The target is a type III secretion system chaperone from Desulfovibrionaceae, possibly a single domain of it.

Target sequence: MQKHFQELVRALAEKADTTIKVGDDGKIFCDCGEFPLLVEYLEGPEQVFMTASVGTVPTQGRELFYQKLLQGQYLFHQTCGATLALDVELTFVTLQIVKDMQTLTVQNFPILVANFLRTAEYWHARCEEASDLPGTEKQGGTAENENCAYLFSANAIRA

Starting nanobody, numbered sequentially along the chain: QVQLQESGGGLVQAGGSLRLSCAASGRTFSINAMGWFRQAPGKEREFVAAIITATGTAKYVDSVKGRFTISRDNSKNTVYLEMNSLKPEDTAVYYCGAAFLLYSDNYADLEYYYWGQGTQVTVSS

Folding the sequences together gives this model.
């Protein structure tokens, strides 16, 4: 593993005070906060990939549900730079993000992870709402995920 | 945190049946699949069966097809393995595992990050 990635993982472990497990293929599992987080260093492009499973696709009302996912993704307003996706069997909703390693520091990486996990919690709540009563429109929850504002400010500092 | 607890193992004669249970607790909504693996003494852990928690879709290793059935009860966060027509070669410690991502349709290759302690199944001839 690249030395810098190991430093980032150590910084995360110290902040989260949690167990980090390494899978057979070098993927890092962190039981950080509210969600299990899978983290992978992609050596070729030198990128860090993170993902979490946030909920399930409802059995009814799928068109409205897909619209909400796509609207939340629009300009990353409700995903804080992350991406919403469905698995290949259209069963599970995932939140995922990729970052260039050169943009990550021991200071900003735990902040990125914290914002990712809060965004995962936000979308988990939206998945639970969609499963409760098909066809029942809920008044919008938080109009915007407020945690995203801090992430954009931190991204102003490059190279 | 997710914790897994197996139960239902024991001694049974060849041709008999057992039902294993794996109860999951903690933040279980993130578990996308649960599976059963087994390990005989001196051998590597091998895949037996797995089920997708949301759909109930199940897959099995060839040696148990037609004899074993995996099922789920999401209200109890529990997965079951019904084992029929048991053979002495089914003797092993059976482990329950939980996976968080479905990036393969080969359920044996999923990343299982939580494991139970195991339950012994012994099939006498």
């Amino acid at each position: 593993m690249q030395k810098h990635f190991q430093e980032l993982v150590r910084a995360l472990a110290e902040k989260a005070d949690t167990t980090i497990k390494v899978g057979d293929d070098g993927k890092i599992f962190c039981d950080c906060g509210e969600f299990p987080l899978l983290v992978e260093y992609l050596e070729g492009p030198e990128q860090v990939f993170m993902t979490a499973s946030v909920g399930t696709v409802p059995t009814q009302g799928r068109e409205l549900f897909y619209q909400k996912l796509l609207q939340g993704q629009y300009l990353f307003h409700q995903t804080c730079g992350a991406t919403l996706a469905l698995d290949v069997e259209l069963t599970f909703v995932t939140l995922q993000i990729v970052k260039d390693m050169q943009t990550l520091t021991v200071q900003n990486f735990p902040i990125l992870v914290a914002n990712f996990l809060r965004t995962a919690e936000y979308w988990h709540a939206r998945c639970e709402e969609a499963s409760d009563l098909p066809g029942t429109e809920k008044q919008g929850g938080t109009a915007e995920n407020e945690n995203c504002a801090y992430l954009f400010s931190a991204n102003a500092i490059r190279a | 945190q997710v914790q897994l607890q197996e139960s239902g193992g024991g001694l049974v004669q060849a041709g008999g049946s057992l039902r294993l249970s794996c109860a999951a607790s903690g933040r279980t909504f993130s578990i996308n699949a649960m599976g059963w693996f087994r390990q005989a003494p001196g051998k590597e852990r091998e895949f037996v069966a797995a089920i997708i928690t949301a759909t109930g879709t199940a897959k099995y290793v060839d040696s148990v097809k037609g004899r074993f059935t995996i099922s789920r009860d999401n209200s109890k966060n529990t997965v079951y393995l019904e084992m029929n027509s048991l053979k002495p070669e089914d003797t092993a410690v059976y482990y329950c595992g939980a996976a968080f991502l479905l990036y393969s349709d080969n359920y044996a290759d999923l990343e299982y990050y939580y494991w139970g302690q195991g339950t012994q199944v012994t099939v006498s001839s």

All structures and binding outcomes here come from computational predictions, and none is measured.

## Mutant 1

F100D, L102I, Y107D and Y114F, all in CDR3, give a large predicted loss against the starting design. In that design, binder Phe100 rests on target Phe29 and Pro36, Leu102 on target Phe92, and Tyr114 on target Phe29, while Tyr107 has no lasting contact. The mutant has no reliable pose. Putting aspartate against a hydrophobic patch is a plausible cause, though it is not tested alone.

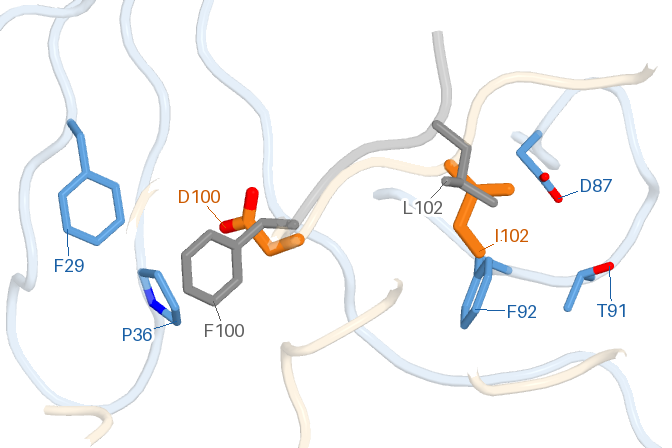
F100D and L102I, overlaid on the earlier pose near target Phe29, Pro36 and Phe92, with old side chains gray, new ones orange and target residues blue. Each close-up shows one of several predicted models, with close polar atoms joined by dashes; the text counts only contacts that most of the models share.

## Mutant 2

With K59R in CDR2 and D105R in CDR3, computed binding goes up. Neither old residue holds a steady contact. Both arginines form salt bridges with target Glu89, and Arg105 also packs against Val88 and Glu89 and hydrogen-bonds to the Val88 backbone. Positive charge appears to suit this acidic loop, although the two contributions cannot be separated. This becomes the working design.

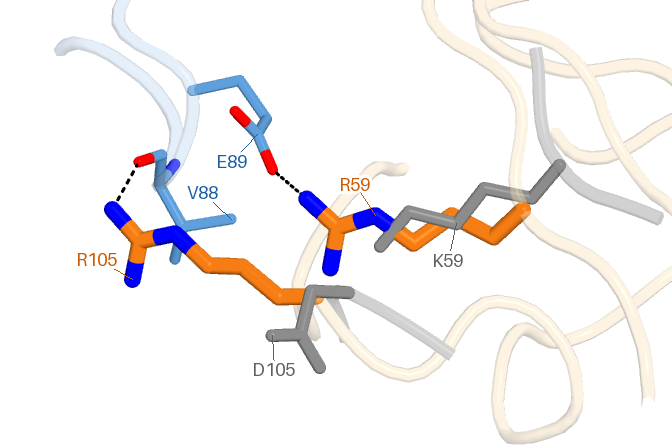
K59R and D105R beside target Val88 and Glu89.

## Mutant 3

The CDR3 pair F100L and Y107F is predicted to be harmful. Leu100 still touches target Phe29 and Pro36, but with a smaller, nonaromatic surface. Phe107 lacks the hydroxyl with which Tyr107 now hydrogen-bonds to target Glu89, and loses contact. Either change could account for the decline, and neither is kept.

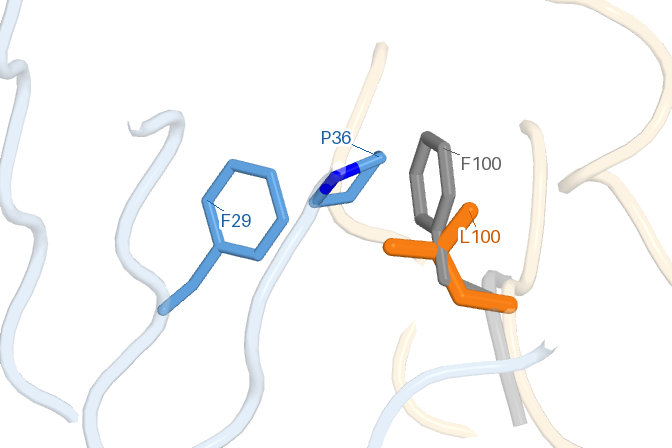
F100L beside target Phe29 and Pro36.

## Mutant 4

F29I in CDR1 and L102F in CDR3 make a mutant that is predicted to bind worse. Binder Ile29 retains the contacts with target Phe35 and His124. Leu102 reaches target Asp87, Glu89 and Phe92, whereas Phe102 touches only Phe92. The rigid ring may fit this site poorly, but F29I could share the responsibility.

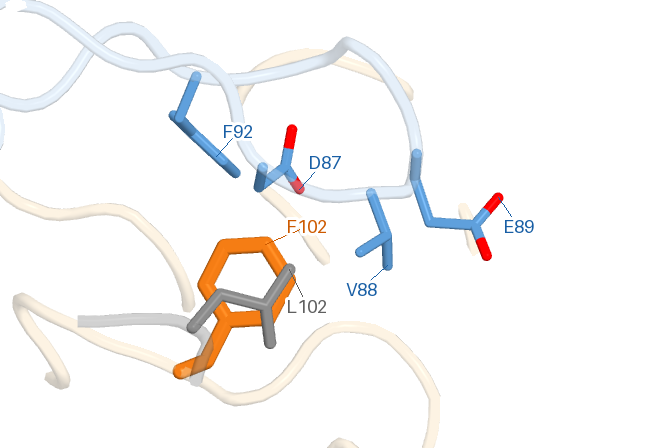
L102F beside target Asp87, Val88, Glu89 and Phe92.

## Mutant 5

R27N in CDR1, with Y103L, S104I and E111D in CDR3, is predicted to be very harmful. In the working design, Arg27 pairs with target Asp31 and hydrogen-bonds to the backbone of Gly33 and Glu34, and Glu111 bonds to the target's Asp24 backbone. Tyr103 and Ser104 only graze the target. No dependable pose emerges, possibly because the shorter residues at 27 and 111 cannot reach those partners.

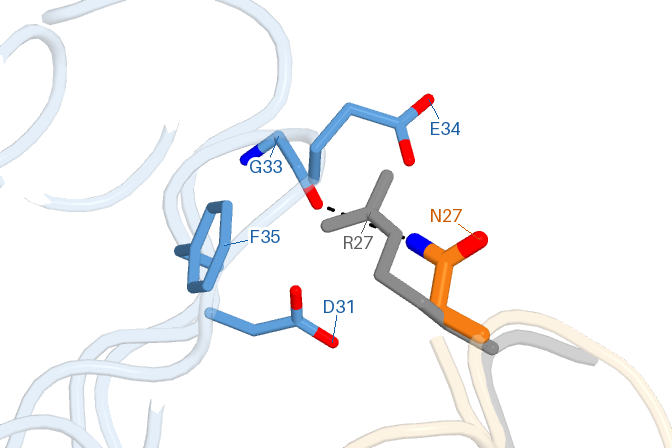
R27N near target Asp31, Gly33, Glu34 and Phe35.

## Mutant 6

Computed binding goes down sharply with N32Y, T55N, F100Y and L102R, which span all three CDRs. The original Asn32 hydrogen-bonds to target Ser53 and, like Leu102, lies against Phe92; Thr55 touches target Thr91. The mutant's placement is uncertain. Added bulk or polarity at the hydrophobic contacts of binder positions 32, 100 and 102 may be responsible.

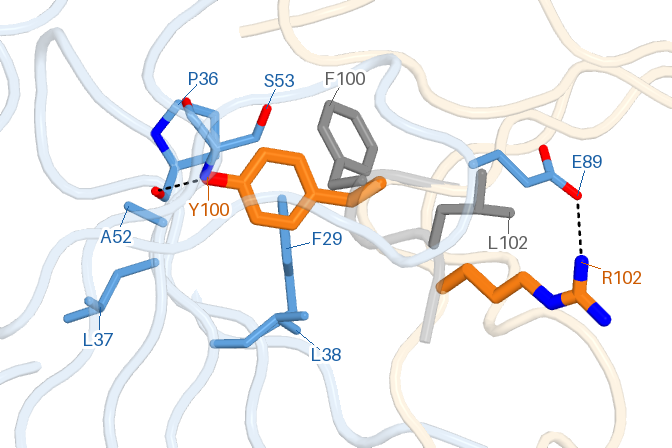
F100Y and L102R near target Phe29, Pro36, Leu38, Ser53 and Glu89.

## Mutant 7

I52F and T55Q in CDR2 bring a large predicted loss. Ile52 and Thr55 sit against target Phe92 and Thr91 respectively, and the mutant cannot be placed with confidence. Both replacements are larger, which suggests limited room here.

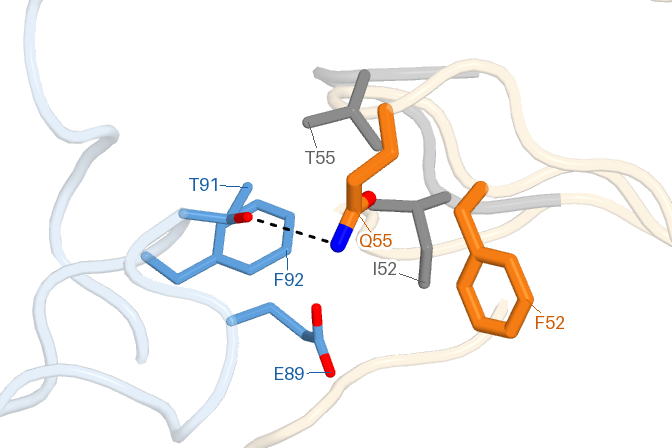
I52F and T55Q near target Glu89, Thr91 and Phe92.

## Mutant 8

Combining A54K and R59K in CDR2 with R105S and E111R in CDR3 is predicted to bind far worse. The replacements remove both arginines that pair with target Glu89, put a long, charged chain where Ala54 meets target Phe92, and reverse the charge facing target Asp24 and Asp25. That reversal looks favorable electrostatically, but without a trustworthy pose or a separate test its effect is unknown.

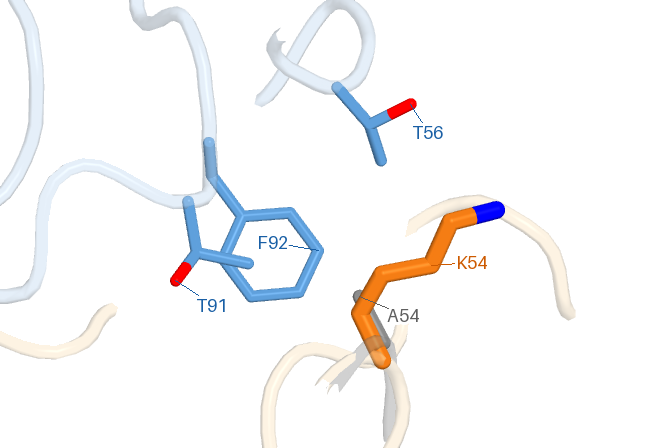
A54K near target Thr56, Thr91 and Phe92.

## Mutant 9

N32D, R59F, L102F and Y114F, spread over the three CDRs, are together predicted to be strongly harmful. Phe59 cannot make the salt bridge to target Glu89, and Phe114 lacks the hydroxyl that bonds Tyr114 to target Asp31. Asp32 brings charge next to target Phe92, and Phe102 adds bulk there. The pose is unresolved, so these remain candidate explanations.

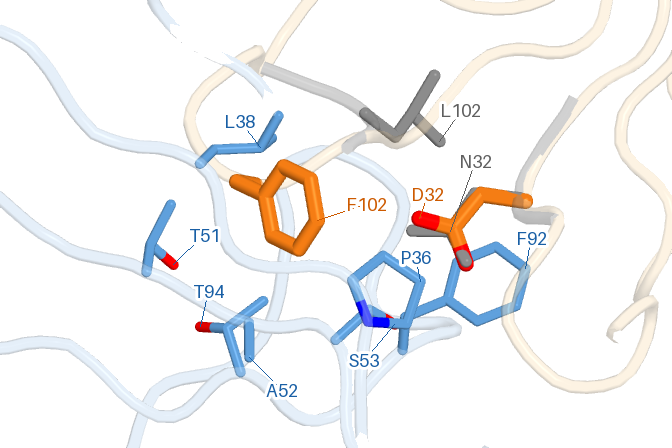
L102F and N32D, overlaid on the earlier pose near target Pro36, Ser53 and Phe92.

## Mutant 10

S30N in CDR1 is predicted to be harmless, with no clear gain. Asn30 keeps serine's contact with target Pro36 and adds a hydrogen bond to the Ser53 backbone. Binder Arg27, Leu101 and Arg105 each lose some packing, which may offset the new bond. The working design keeps serine.

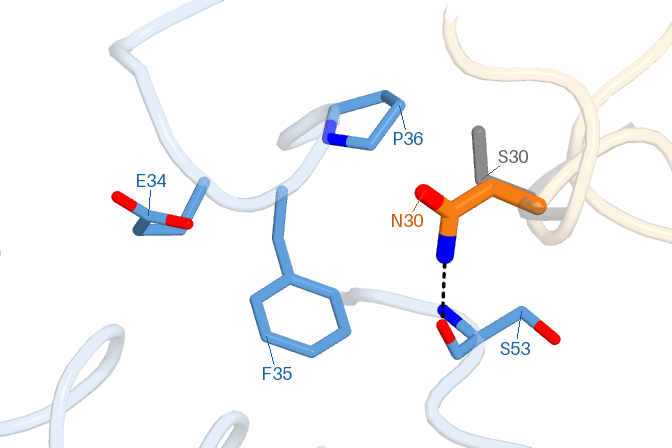
S30N beside target Pro36 and Ser53.

## Mutant 11

A large predicted loss follows A54G in CDR2 with Y103F, E111Q and Y113K in CDR3. Tyr113 normally covers target Lys21, Gly23, Phe29 and Leu38; lysine gives up that ring and brings like charge toward Lys21. Glycine removes the methyl group touching target Phe92. These seem likelier causes than the conservative changes at 103 and 111, but no credible pose is available to check.

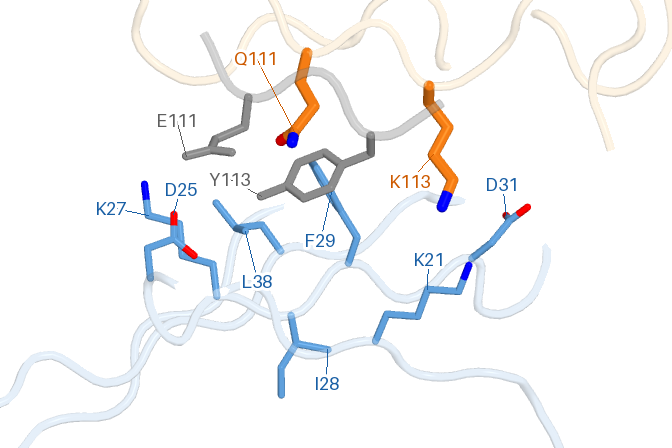
Y113K and E111Q near target Lys21, Asp25, Phe29 and Leu38.

## Mutant 12

N32I in CDR1 leaves computed binding about level. Isoleucine gives up the hydrogen bond to target Ser53 but still packs against Phe92. The bond therefore seems dispensable, at least when a hydrophobic side chain of similar size takes over. Asn32 stays.

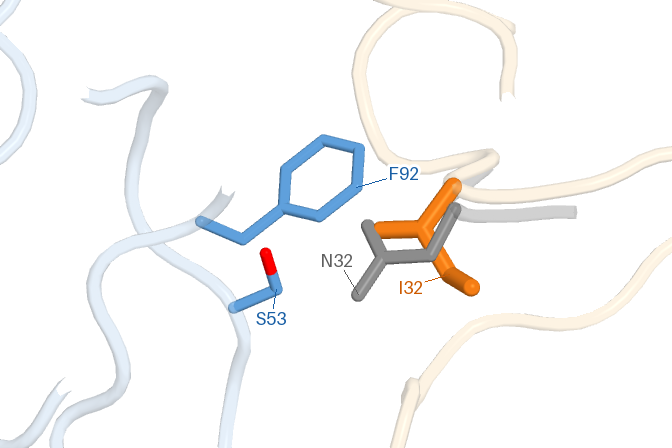
N32I beside target Ser53 and Phe92.

## Mutant 13

With F29L in CDR1 and L101F, Y107F and Y113F in CDR3, computed binding goes down steeply. Binder Leu29 loses hold of target Phe35 and His124, Phe107 drops the bond to Glu89, and Phe113 no longer reaches Gly23 or Leu38. Phe101, in contrast, touches more of the target than leucine does. The losses apparently outweigh whatever it adds.

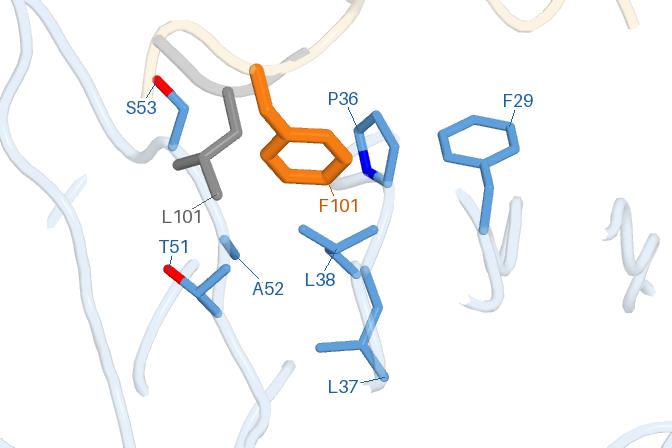
L101F among target Phe29, Pro36, Leu37, Leu38, Thr51 and Ala52.

## Mutant 14

L101F alone is predicted to be helpful. Leucine contacts target Leu38 and Thr51, and phenylalanine extends that to Phe29, Leu37 and Ala52. The ring probably fills this largely hydrophobic strand surface better, and the gain comes despite binder Arg27 and Arg105 losing their salt bridges. This points to the other replacements as the trouble in mutant 13. Phe101 joins the working design.

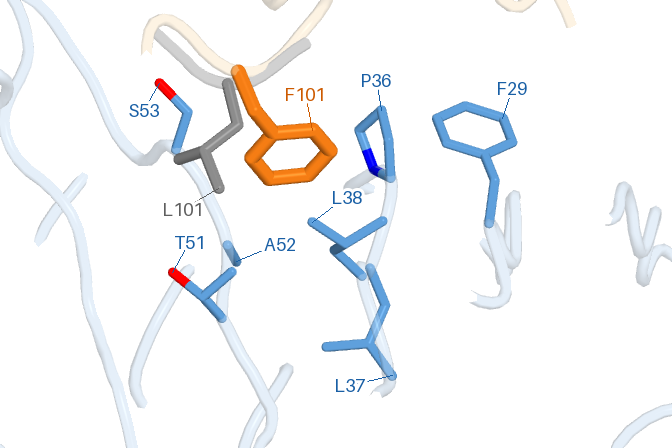
L101F against target Phe29, Leu37, Leu38, Thr51 and Ala52.

## Mutant 15

E111Q in CDR3 is predicted to be neutral. Glutamine removes a negative charge close to target Asp24 and Asp25 and preserves the packing, but keeps only the Asp24 backbone hydrogen bond, losing the one to Asp25. The effects may cancel, or the repulsion may simply be weak. Glu111 remains.

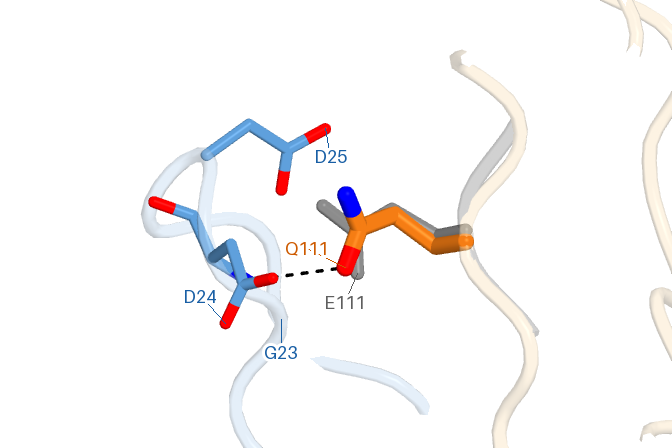
E111Q beside target Gly23, Asp24 and Asp25.

## Mutant 16

S30N and A33I in CDR1, I52L in CDR2 and L102V in CDR3 yield a predicted gain. Asn30 again bonds to the target's Ser53 backbone, and position 33 stays out of steady contact. Leu52 adds target Glu89 to its Phe92 contact, while the smaller Val102 releases Glu89 and keeps Asp87 and Phe92. Binder Phe101 also reaches target Pro36. Since S30N alone makes no clear predicted difference, repacking around Phe92 is a plausible but unisolated source of the gain. All four enter the working design.

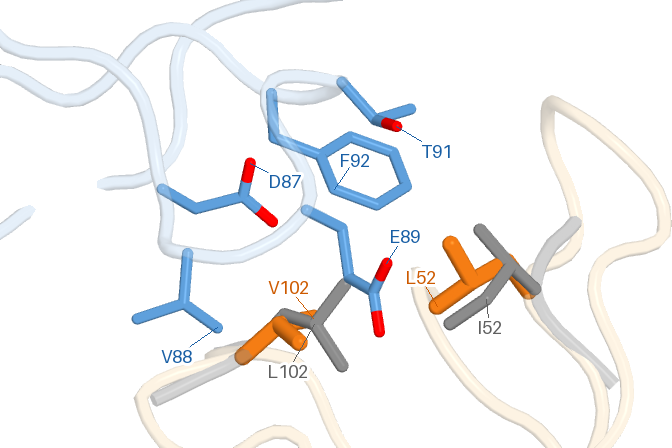
L102V and I52L around target Asp87, Glu89 and Phe92.

## Mutant 17

The CDR3 replacement Y107W is predicted to bind worse. Tryptophan, like tyrosine, packs against target Glu89 and hydrogen-bonds to it, while binder Thr55 loses contact with target Thr91. The larger ring may shift the loops, but the contacts do not clearly explain the loss. Tyr107 is retained.

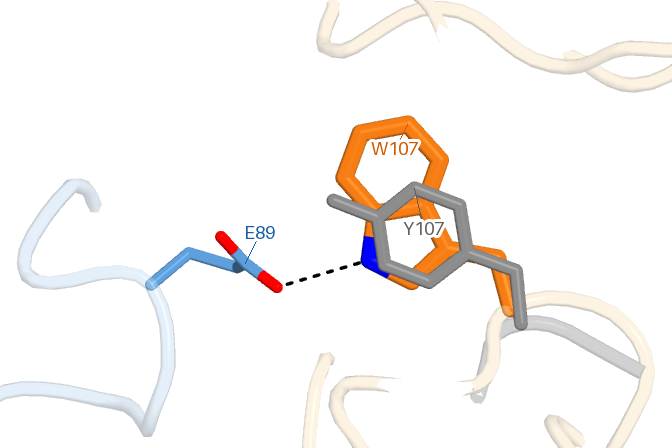
Y107W beside target Glu89.

## What the predictions favor

Mutant 16 is the best design overall, carrying S30N, A33I, I52L, K59R, L101F, L102V and D105R. It is predicted to bind far better than the start, with moderate confidence in the modelled interface.

Final sequence: QVQLQESGGGLVQAGGSLRLSCAASGRTFNINIMGWFRQAPGKEREFVAAILTATGTARYVDSVKGRFTISRDNSKNTVYLEMNSLKPEDTAVYYCGAAFFVYSRNYADLEYYYWGQGTQVTVSS

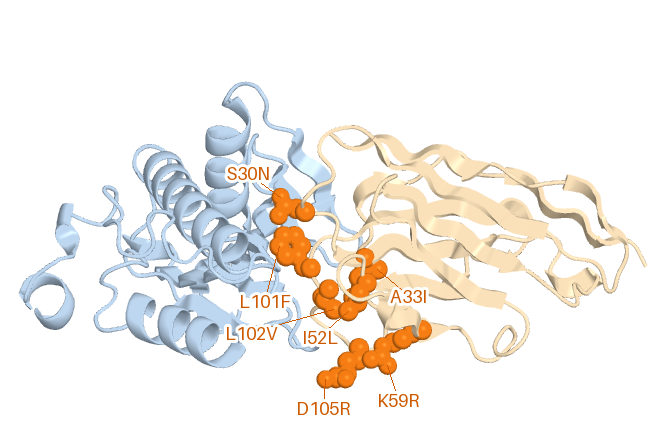
The whole final complex, with the target pale blue, the binder pale orange and side chains that differ from the start as orange spheres.

The predictions favor aromatic coverage of the target surface around Phe29, Pro36 and Leu38, supplied by binder Phe100, Phe101, Tyr113 and Tyr114. Phenylalanine at 101 is the only gain traced to a single replacement. Nearby, binder Phe29 covers target Phe35 and His124, and Arg27 bonds to the target's Gly33 backbone.

Around target Phe92, they favor compact, uncharged side chains: binder Asn32, Leu52, Ala54 and Val102, with Thr55 beside target Thr91. At target Glu89, they favor positive charge and hydrogen-bond donors, from binder Arg59, Arg105 and Tyr107. Binder positions 30, 32 and 111 tolerate asparagine, isoleucine and glutamine respectively, with little predicted change.

The changes to avoid are tryptophan at binder position 107 and, more tentatively because they appear only in combinations, bulk or charge against target Phe92, loss of the aromatic rings at 29, 100 or 113, and removal of the groups that bond to target Glu89.